# Shaping a minibinder against a STAS domain-containing protein

The surface that the binder covers on this STAS domain-containing protein centres on an exposed strand edge. Hydrophobic side chains lie beside it, bordered by loops and by a helix bearing aromatic and basic residues. The starting design, a 66-residue minibinder, paired its first strand with that edge and laid its first helix across the neighbouring surface.

Target sequence: MQEYPWYETVSEKDELMQGDFIKECPVIIPPLEISDSMEVKVVEYNTIIMSQSCDLVQRKLDLVLVCPIWPLSEFEKRNDFFKSKKGKEALRQGNVPGYHLLNKCEIKEFETDFLVVDFRNIYGVSLAFLVGLSQKRGDRLRLLPPYREHLSQAFARFFMRVGLPVDIPSFKKR

Starting binder sequence: GPPTYRTLTIHVKKPDGVPLMELYDAILHWVFLNKDELGGSIVDEKKVKLEVISENNFIVTILLEL

Backbone model:
């Protein structure tokens, strides 16, 4: 009996990687107008890091892309289609663009239900903030290969488009 | 020439249960990332003023240098 584990825990000393869970991540909602006196709203989501690990390690990003994660039981409350076996099977098979199903986690102190990653709602969060936050909070959950790569591929496919005509003249003709 | 300063006042609305210091850090990093749009950089993080109005509202006052 050989299984690929879905998850591991990593410590506050480990660098951030794609597939890391950041629970209760503060997200700043930009104000409509920038001024010397403004109101800013903060919301909180359980999130998974979607930015590529090499970009995180090399500090090539000011903003890290994160997606909200919802327990499947909570996700069903928002969309009746996913209350049915047919809807859940479509989600499991990867046939619902914009959402990606992850297996439940059974690691002690990190137990989760099945999780839905929401590609339709993407947030940018300061890399420096996330590094500091992770260092203060301690251990976090990390999605492992090959499931991390499956997630990454699903994310990319959600944004793929039908090919565009290439009508821009070459910059090299001068 | 002498430096030019501006006072930035941010009224923050937050959900219940968010630790204040995590939110304070999030606000500071947000200001840092948006310095071009805000027209300045934080002069001294240690002198940033924090006033708690209620569980869901606080004010951050920051001195920016242009």
């Amino acid at each position: 009996m050989q299984e690929y584990p879905w998850y591991e825990t990593v410590s506050e000393k480990d660098e951030l990687m794609q597939g890391d869970f950041i629970k209760e991540c503060p997200v700043i909602i930009p104000p409509l107008e920038i001024s010397d006196s403004m109101e800013v709203k903060v919301v909180e989501y359980n999130t998974i890091i979607m930015s590529q690990s090499c970009d995180l390690v090399q500090r090539k990003l000011d903003l890290v892309l994160v997606c909200p994660i919802w327990p499947l039981s909570e996700f069903e409350k928002r969309n009746d289609f996913f209350k049915s076996k047919k809807g859940k099977e479509a989600l499991r098979q990867g046939n619902v663009p914009g959402y990606h199903l992850l297996n439940k986690c059974e690691i002690k102190e990190f137990e989760t239900d099945f999780l839905v990653v929401d590609f339709r709602n993407i947030y940018g969060v300061s890399l420096a903030f996330l590094v500091g936050l992770s260092q203060k909070r301690g251990d976090r959950l990390r999605l492992l290969p090959p499931y991390r790569e499956h997630l990454s591929q699903a994310f990319a496919r959600f944004f793929m488009r039908v090919g565009l005509p290439v009508d821009i003249p070459s910059f090299k003709k001068r | 020439g002498p430096p030019t300063y501006r006072t930035l006042t941010i009224h923050v609305k937050k959900p219940d249960g968010v630790p204040l210091m995590e939110l304070y850090d999030a606000i500071l990093h947000w200001v840092f990332l948006n310095k071009d749009e805000l027209g300045g950089s934080i002069v001294d993080e240690k002198k940033v003023k924090l006033e708690v109005i209620s569980e869901n509202n606080f004010i951050v006052t920051i001195l920016l240098e242009l």

All structures and changes in binding described here came from a computational model, and none was observed in an experiment. Each round made one or two substitutions in the incumbent, the best design up to that point, and the variant took its place only if predicted binding improved.

## Round 1: A26->Y

Binder A26, in the first helix, rested against target F129. With A26->Y, the design was predicted to bind worse, and the starting design remained the incumbent. The variant could not be placed reliably on the target, so its contacts were unknown. Alanine lets a helix approach a surface closely, and there may have been too little room for a tyrosine ring.

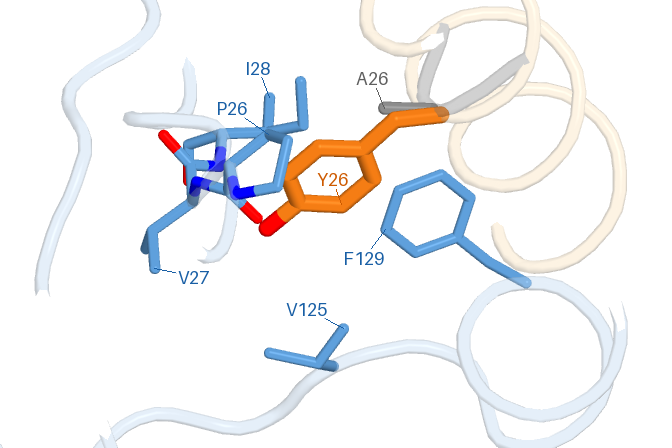
A26->Y overlaid on the earlier pose, with the old side chain in gray, the new one in orange, and target residues including P26, I28 and F129 in blue. The close-ups each come from a single predicted structure, whose polar contacts are dashed; the text counts only contacts that most of the models share.

## Round 2: H11->F and L33->I

H11->F changed a strand residue that touched target E39 and formed backbone hydrogen bonds with target M38 and V40. L33->I changed a helix residue lying against target D62, L63 and S126. Predicted binding was greatly reduced, and neither substitution was kept. No dependable model of the complex emerged, and the loss could not be assigned to either position.

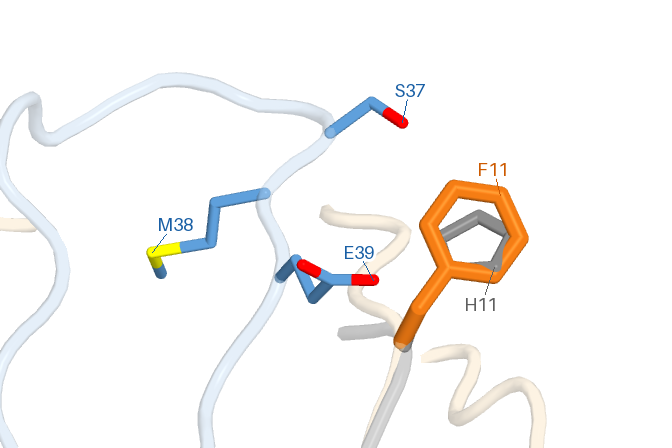
H11->F superimposed on the earlier pose, beside target S37, M38 and E39.

## Round 3: T7->N and L38->Y

Binder T7, in the strand, only grazed target D36, while binder L38, in the helix, met target I34. The variant carrying T7->N and L38->Y was predicted to bind worse and was set aside. Its placement was uncertain. Asparagine suits strands less well than threonine does, and tyrosine needs more room than leucine, so either could have contributed.

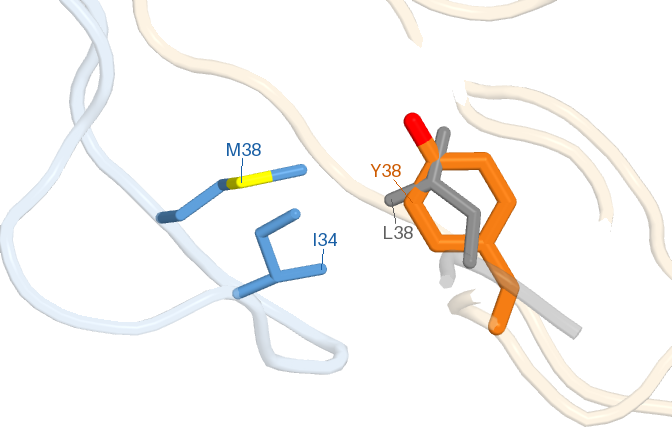
L38->Y with target I34 and M38.

## Round 4: H11->Y

H11->Y was tried alone, replacing the histidine that lay against target E39 in the paired strands. Predicted binding was reduced, so histidine stayed. There was no trustworthy pose to explain why. Tyrosine can make the same backbone hydrogen bonds, which suggested that the cost in this design arose from the side chain.

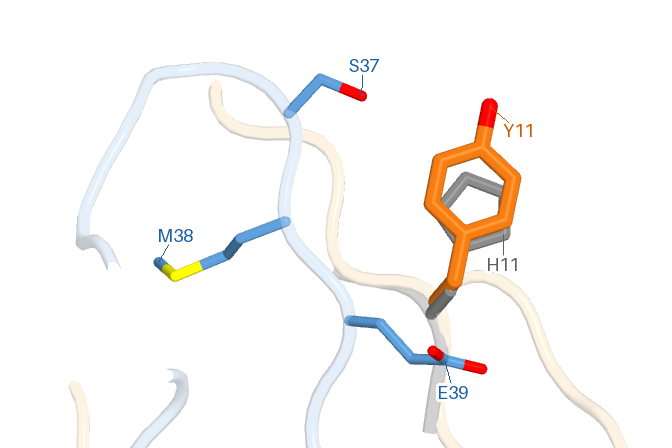
H11->Y next to target S37, M38 and E39.

## Round 5: V18->F and E22->N

V18->F altered a loop residue in contact with target E44. E22->N altered a helix residue that touched target L133 and formed a salt bridge with target R137. The pair was predicted to bind much worse and was dropped. No clear binding arrangement was found. Removing the charge needed for the salt bridge was one plausible cause, and crowding the loop with a ring was another.

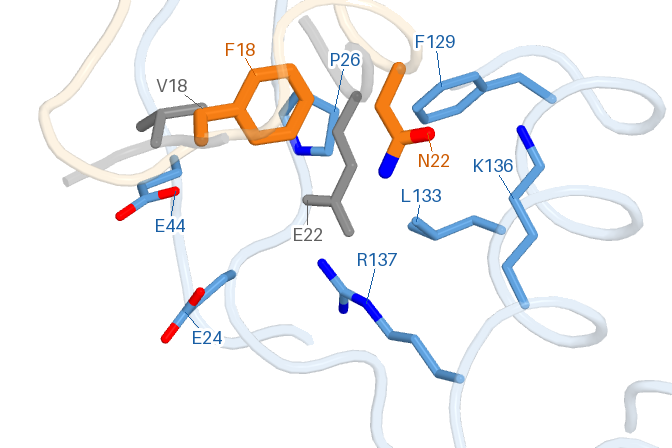
V18->F and E22->N among target residues including E44, L133, K136 and R137.

## Round 6: L8->I and E22->K

Binder L8 sat in the strand against target D36 and M38, and binder E22 paired with target R137. Together, L8->I and E22->K reduced predicted binding, leaving the incumbent in place. The new contacts could not be read reliably. Lysine may have been repelled by the basic target helix, although the reshaped strand side chain could also have mattered.

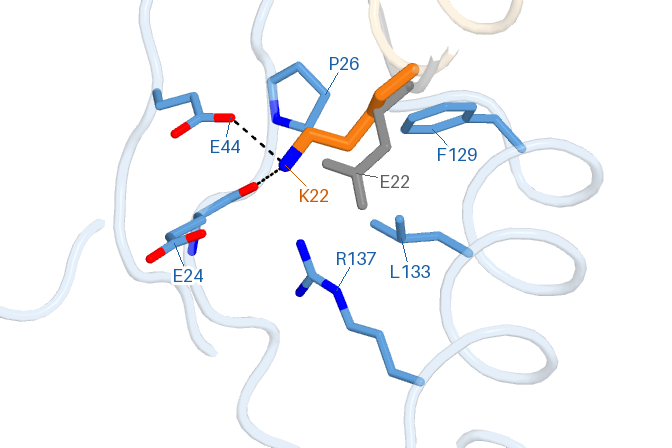
E22->K with nearby target residues including E44, L133 and R137.

## Round 7: L8->V

L8->V shortened the side chain that lay on target D36 and M38. This single substitution was predicted to bind far worse and was rejected. The model gave no convincing complex. Since valine is normally comfortable in a strand, the likelier problem was a loss of leucine's reach or shape.

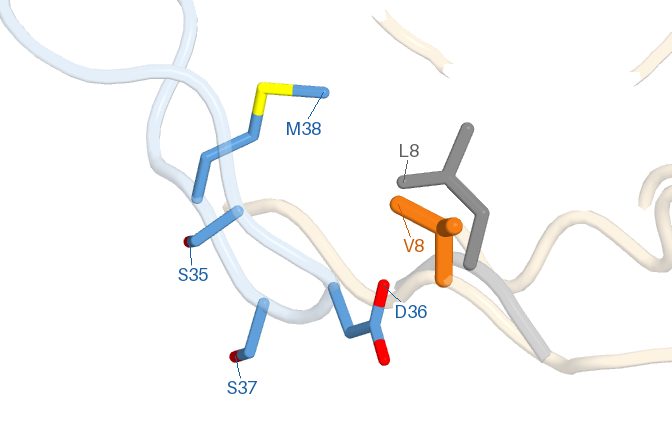
L8->V laid onto the earlier pose, alongside target S35, D36, S37 and M38.

## Round 8: L23->A

Binder L23 pointed from the helix onto target V42, and L23->A trimmed it to a methyl group. Predicted binding was greatly improved, and the variant became the incumbent.

The alanine still touched target V42, and binder I27 now reached target V40 and V42. Binder H11 lost its contact with target E39, and binder D25 its salt bridge with target K136. Leucine had probably propped the helix away from the target strand, so that a smaller residue allowed its neighbour to pack more fully.

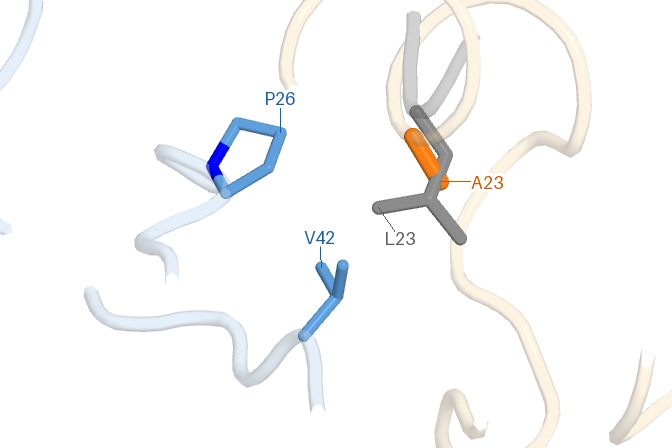
L23->A beside target P26 and V42.

## Round 9: L8->N and A26->V

In the new incumbent, binder L8 still contacted target D36 and M38, and binder A26 faced target F129. L8->N with A26->V sharply reduced predicted binding, and both were discarded. The pose was unresolved. A polar residue at binder position 8 and extra bulk at position 26 were both suspects, consistent with the earlier single substitutions at those sites.

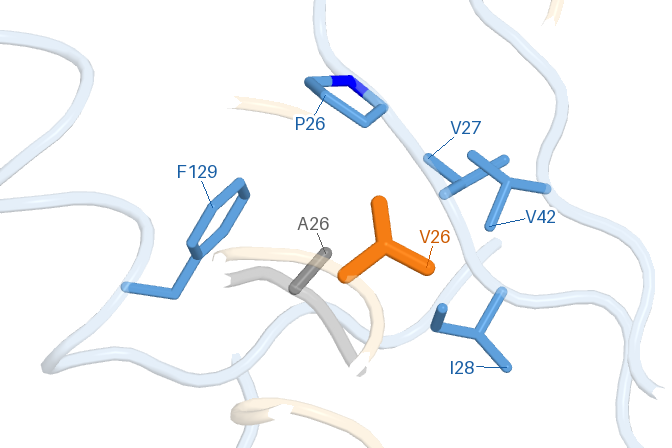
A26->V overlaid on the earlier pose, near target I28, V42 and F129.

## Round 10: L8->Y and W30->I

Binder W30 spread from the helix across target I28, P31, I34, M38 and V40. W30->I was combined with L8->Y, at the strand position next to target D36 and M38. The variant was predicted to bind much worse and went no further. It had no reliable placement. Isoleucine probably could not cover the hollow filled by tryptophan's broad ring, but the tyrosine may have shared the blame.

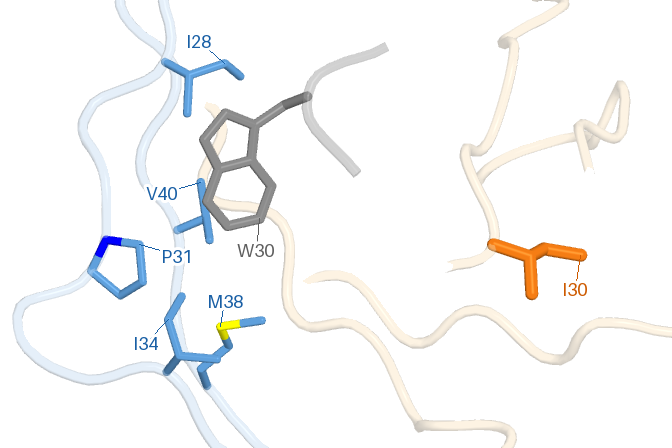
W30->I superimposed on the earlier pose, with target I28, P31, I34, M38 and V40.

## Round 11: T7->H and E22->F

T7->H changed the residue that skimmed target D36. E22->F replaced a glutamate that touched target L133 and bridged to target K136 and R137, while also lying near the like charge of target E44. Predicted binding fell steeply, and the incumbent stood.

Phenylalanine lay against target L133 and R137 without the salt bridges, and histidine remained marginal to the interface. Binder A26 gained contact with target I28, while binder I27 lost target V42. The missing charge pairing seemed the likelier cause, though it was not tested alone.

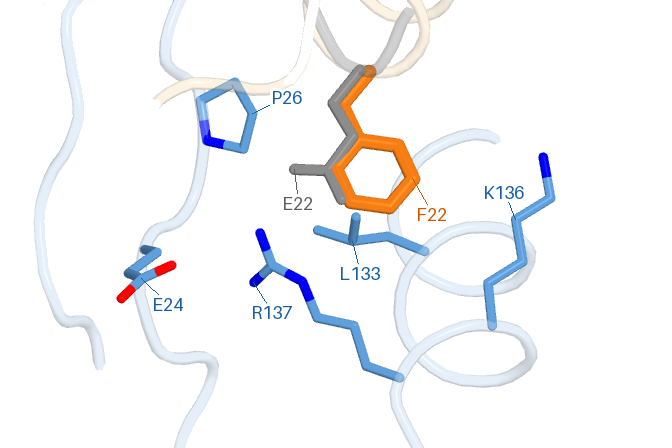
E22->F with target residues including L133, K136 and R137.

## Round 12: I10->Y

Binder I10 nestled against target M38 and V40 in the paired strands. After I10->Y, the design was predicted to bind far worse, so isoleucine was retained.

Tyrosine touched the same residues, binder H11 gained a hydrogen bond to target S37, and binder P15 met target V42. However, binder L8 lost target M38, and binder K13 lost both its packing and its salt bridge with target E39. The large ring may have disturbed the fit along the strand.

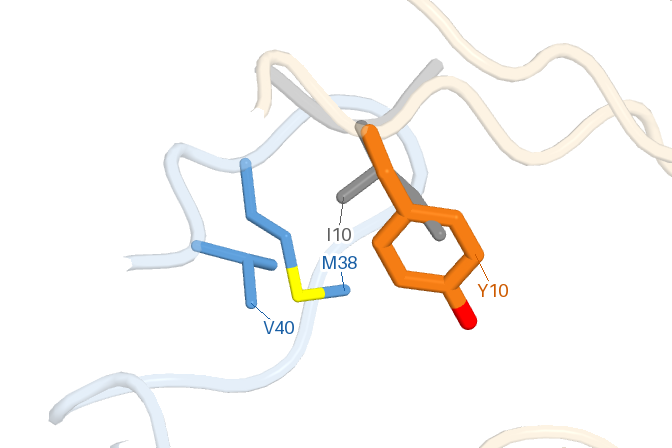
I10->Y against target M38 and V40.

## Round 13: R6->K and L33->V

Binder R6, early in the strand, formed a salt bridge with target D36, and binder L33 contacted target D62, L63 and S126. With R6->K and L33->V, predicted binding was improved, and both joined L23->A in the incumbent.

Lysine preserved the salt bridge. Valine kept target L63 and S126 but no longer reached D62, and binder E22 lost its contact with target L133. A shorter hydrophobic side chain might have suited that partly acidic target loop, but the contacts offered no clear explanation, and neither substitution could be credited alone.

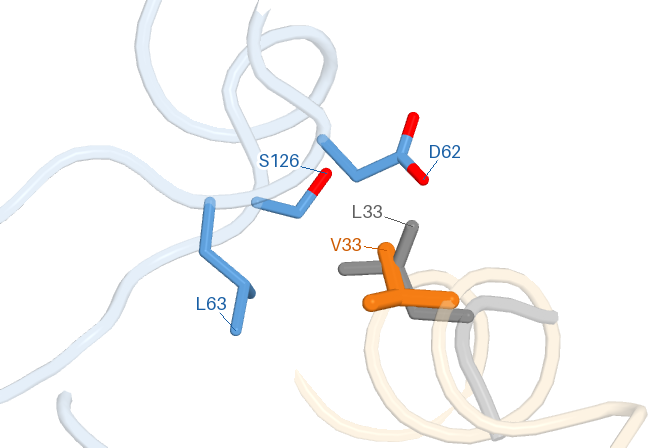
L33->V near target D62, L63 and S126.

## Round 14: K13->I

Binder K13 lay against target E39 in a salt bridge, while its backbone hydrogen-bonded to target V40 and V42. K13->I left predicted binding essentially unchanged and was not adopted. Isoleucine kept the packing and the backbone bonds, and binder K6 added packing against target D36. This particular salt bridge apparently contributed little, or isoleucine's preference for strands offset its loss.

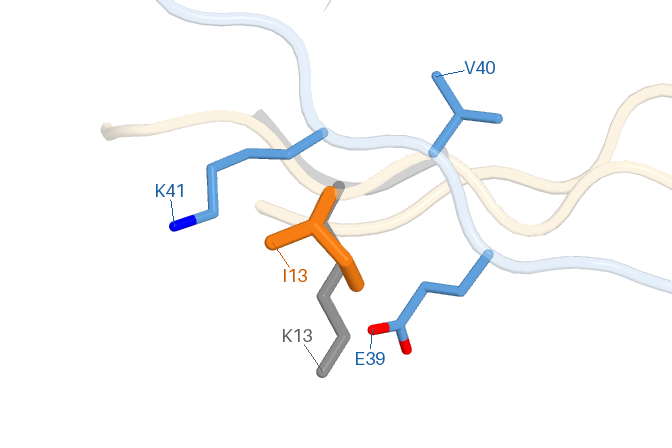
K13->I alongside target E39, V40 and K41.

## Round 15: I10->L

I10->L exchanged the side chain on target M38 and V40 for its isomer. The variant was predicted to bind about as well as the incumbent, which was kept.

Leucine touched target M38 but not V40, and binder A23 and I27 lost target V42. Meanwhile, binder K6, E22 and A26 gained packing with target D36, L133 and I28, respectively, and binder E22 was no longer close to target E44. These shifts may have roughly cancelled.

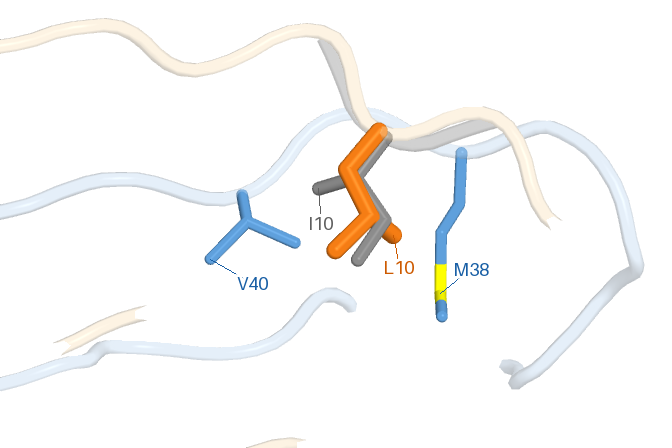
I10->L with target M38 and V40.

## Round 16: A23->L

Binder A23 touched target V42, and A23->L restored the starting residue there. Predicted binding was strongly reduced, so alanine stayed.

Leucine still met target V42, but binder I27 lost target V40 and V42, reversing its gains in round 8. Added packing by binder K6, H11 and E22 did not compensate. This supported the inference that bulk at binder position 23 kept the next helical turn off the target strand.

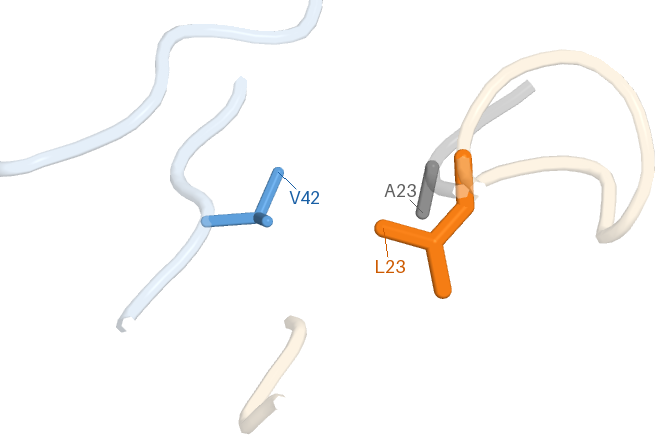
A23->L beside target V42.

## Round 17: P15->Q and V18->I

In the loop between strand and helix, binder P15 only brushed target V42 and V43, and binder V18 touched target E44. The design with P15->Q and V18->I was predicted to bind better and became the incumbent.

Glutamine made a backbone hydrogen bond with target V42, lay against target V43 and E44, and hydrogen-bonded to the backbone of the latter. Isoleucine spanned target V42, V43 and E44, while binder A23 lost its contact with V42. Proline lacks a backbone NH, so replacing it may have let the strand pairing extend. The broader packing of isoleucine could also have helped, and the two effects were not separated.

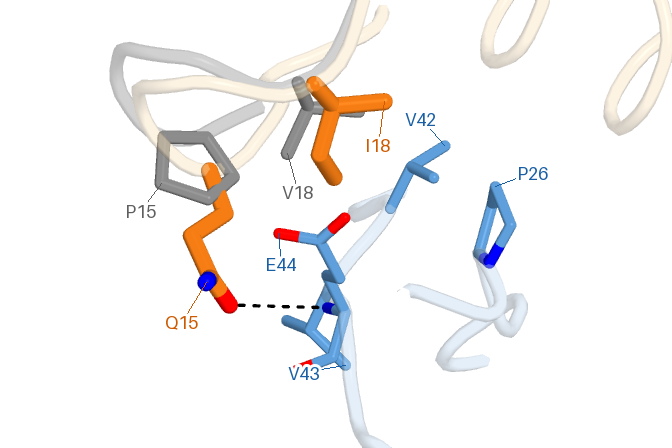
P15->Q and V18->I with target P26, V42, V43 and E44.

## Round 18: H11->F and E37->R

Binder H11 paired through its backbone with target M38 and V40, and binder E37, late in the helix, scarcely reached target I34. H11->F with E37->R made no appreciable difference to predicted binding, and neither was carried forward.

Phenylalanine kept the backbone bonds, and arginine stayed peripheral. Binder K6 and L8 gained packing with target D36 and M38, respectively. An aromatic replacement at binder position 11 had accompanied losses in rounds 2 and 4, so its effect probably depended on the rest of the sequence.

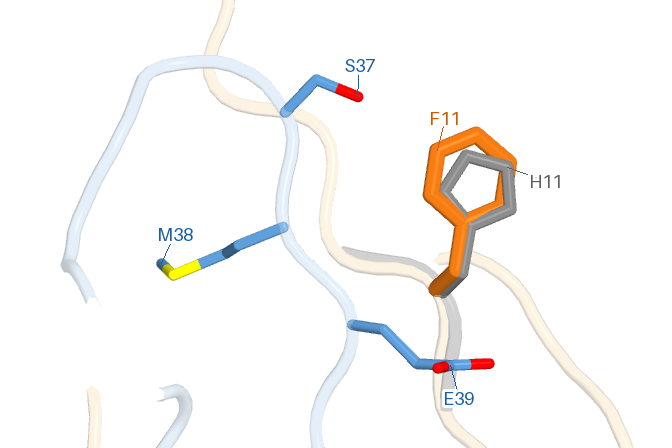
H11->F next to target S37, M38 and E39.

## The final design

The best design was the incumbent from round 17, carrying R6->K, P15->Q, V18->I, L23->A and L33->V. It was predicted to bind far better than the starting design, and its interface was modelled with confidence.

Final binder sequence: GPPTYKTLTIHVKKQDGIPLMEAYDAILHWVFVNKDELGGSIVDEKKVKLEVISENNFIVTILLEL

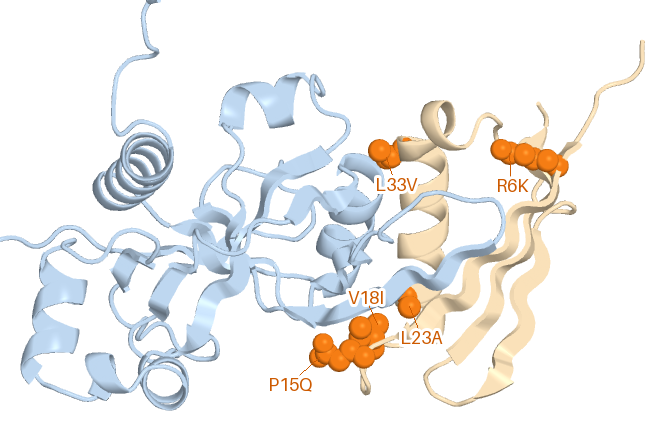
The whole final complex, with the target in pale blue, the binder in pale orange, and side chains that differ from the start as orange spheres.

## What this target wants from a binder

The predictions favored a binder strand paired through its backbone with target D36, M38, V40 and V42, using binder positions 9, 11, 13 and 15. Along that strand, they favored leucine at position 8 and isoleucine or leucine at 10, with a basic residue at 6 facing target D36. The charge at binder position 13 appeared dispensable. In the following loop, glutamine at 15 and isoleucine at 18 were favored as a pair.

On the binder helix, the clearest preference was for alanine at position 23, which apparently let I27 reach target V40 and V42. The best model also placed binder D25, A26 and H29 around target F129, binder W30 across the hydrophobic patch, and binder V33 against target L63. An acidic residue at binder position 22 complemented target K136 and R137, although positions 22, 30 and 33 were only ever changed alongside others.

The predictions argued against bulky side chains at binder positions 23 and 26, tyrosine at 10, and shortening L8. Less directly, they argued against giving up W30 or the negative charge of E22. Overall, they favored extended backbone pairing and side chains sized to let the helix sit close to the target.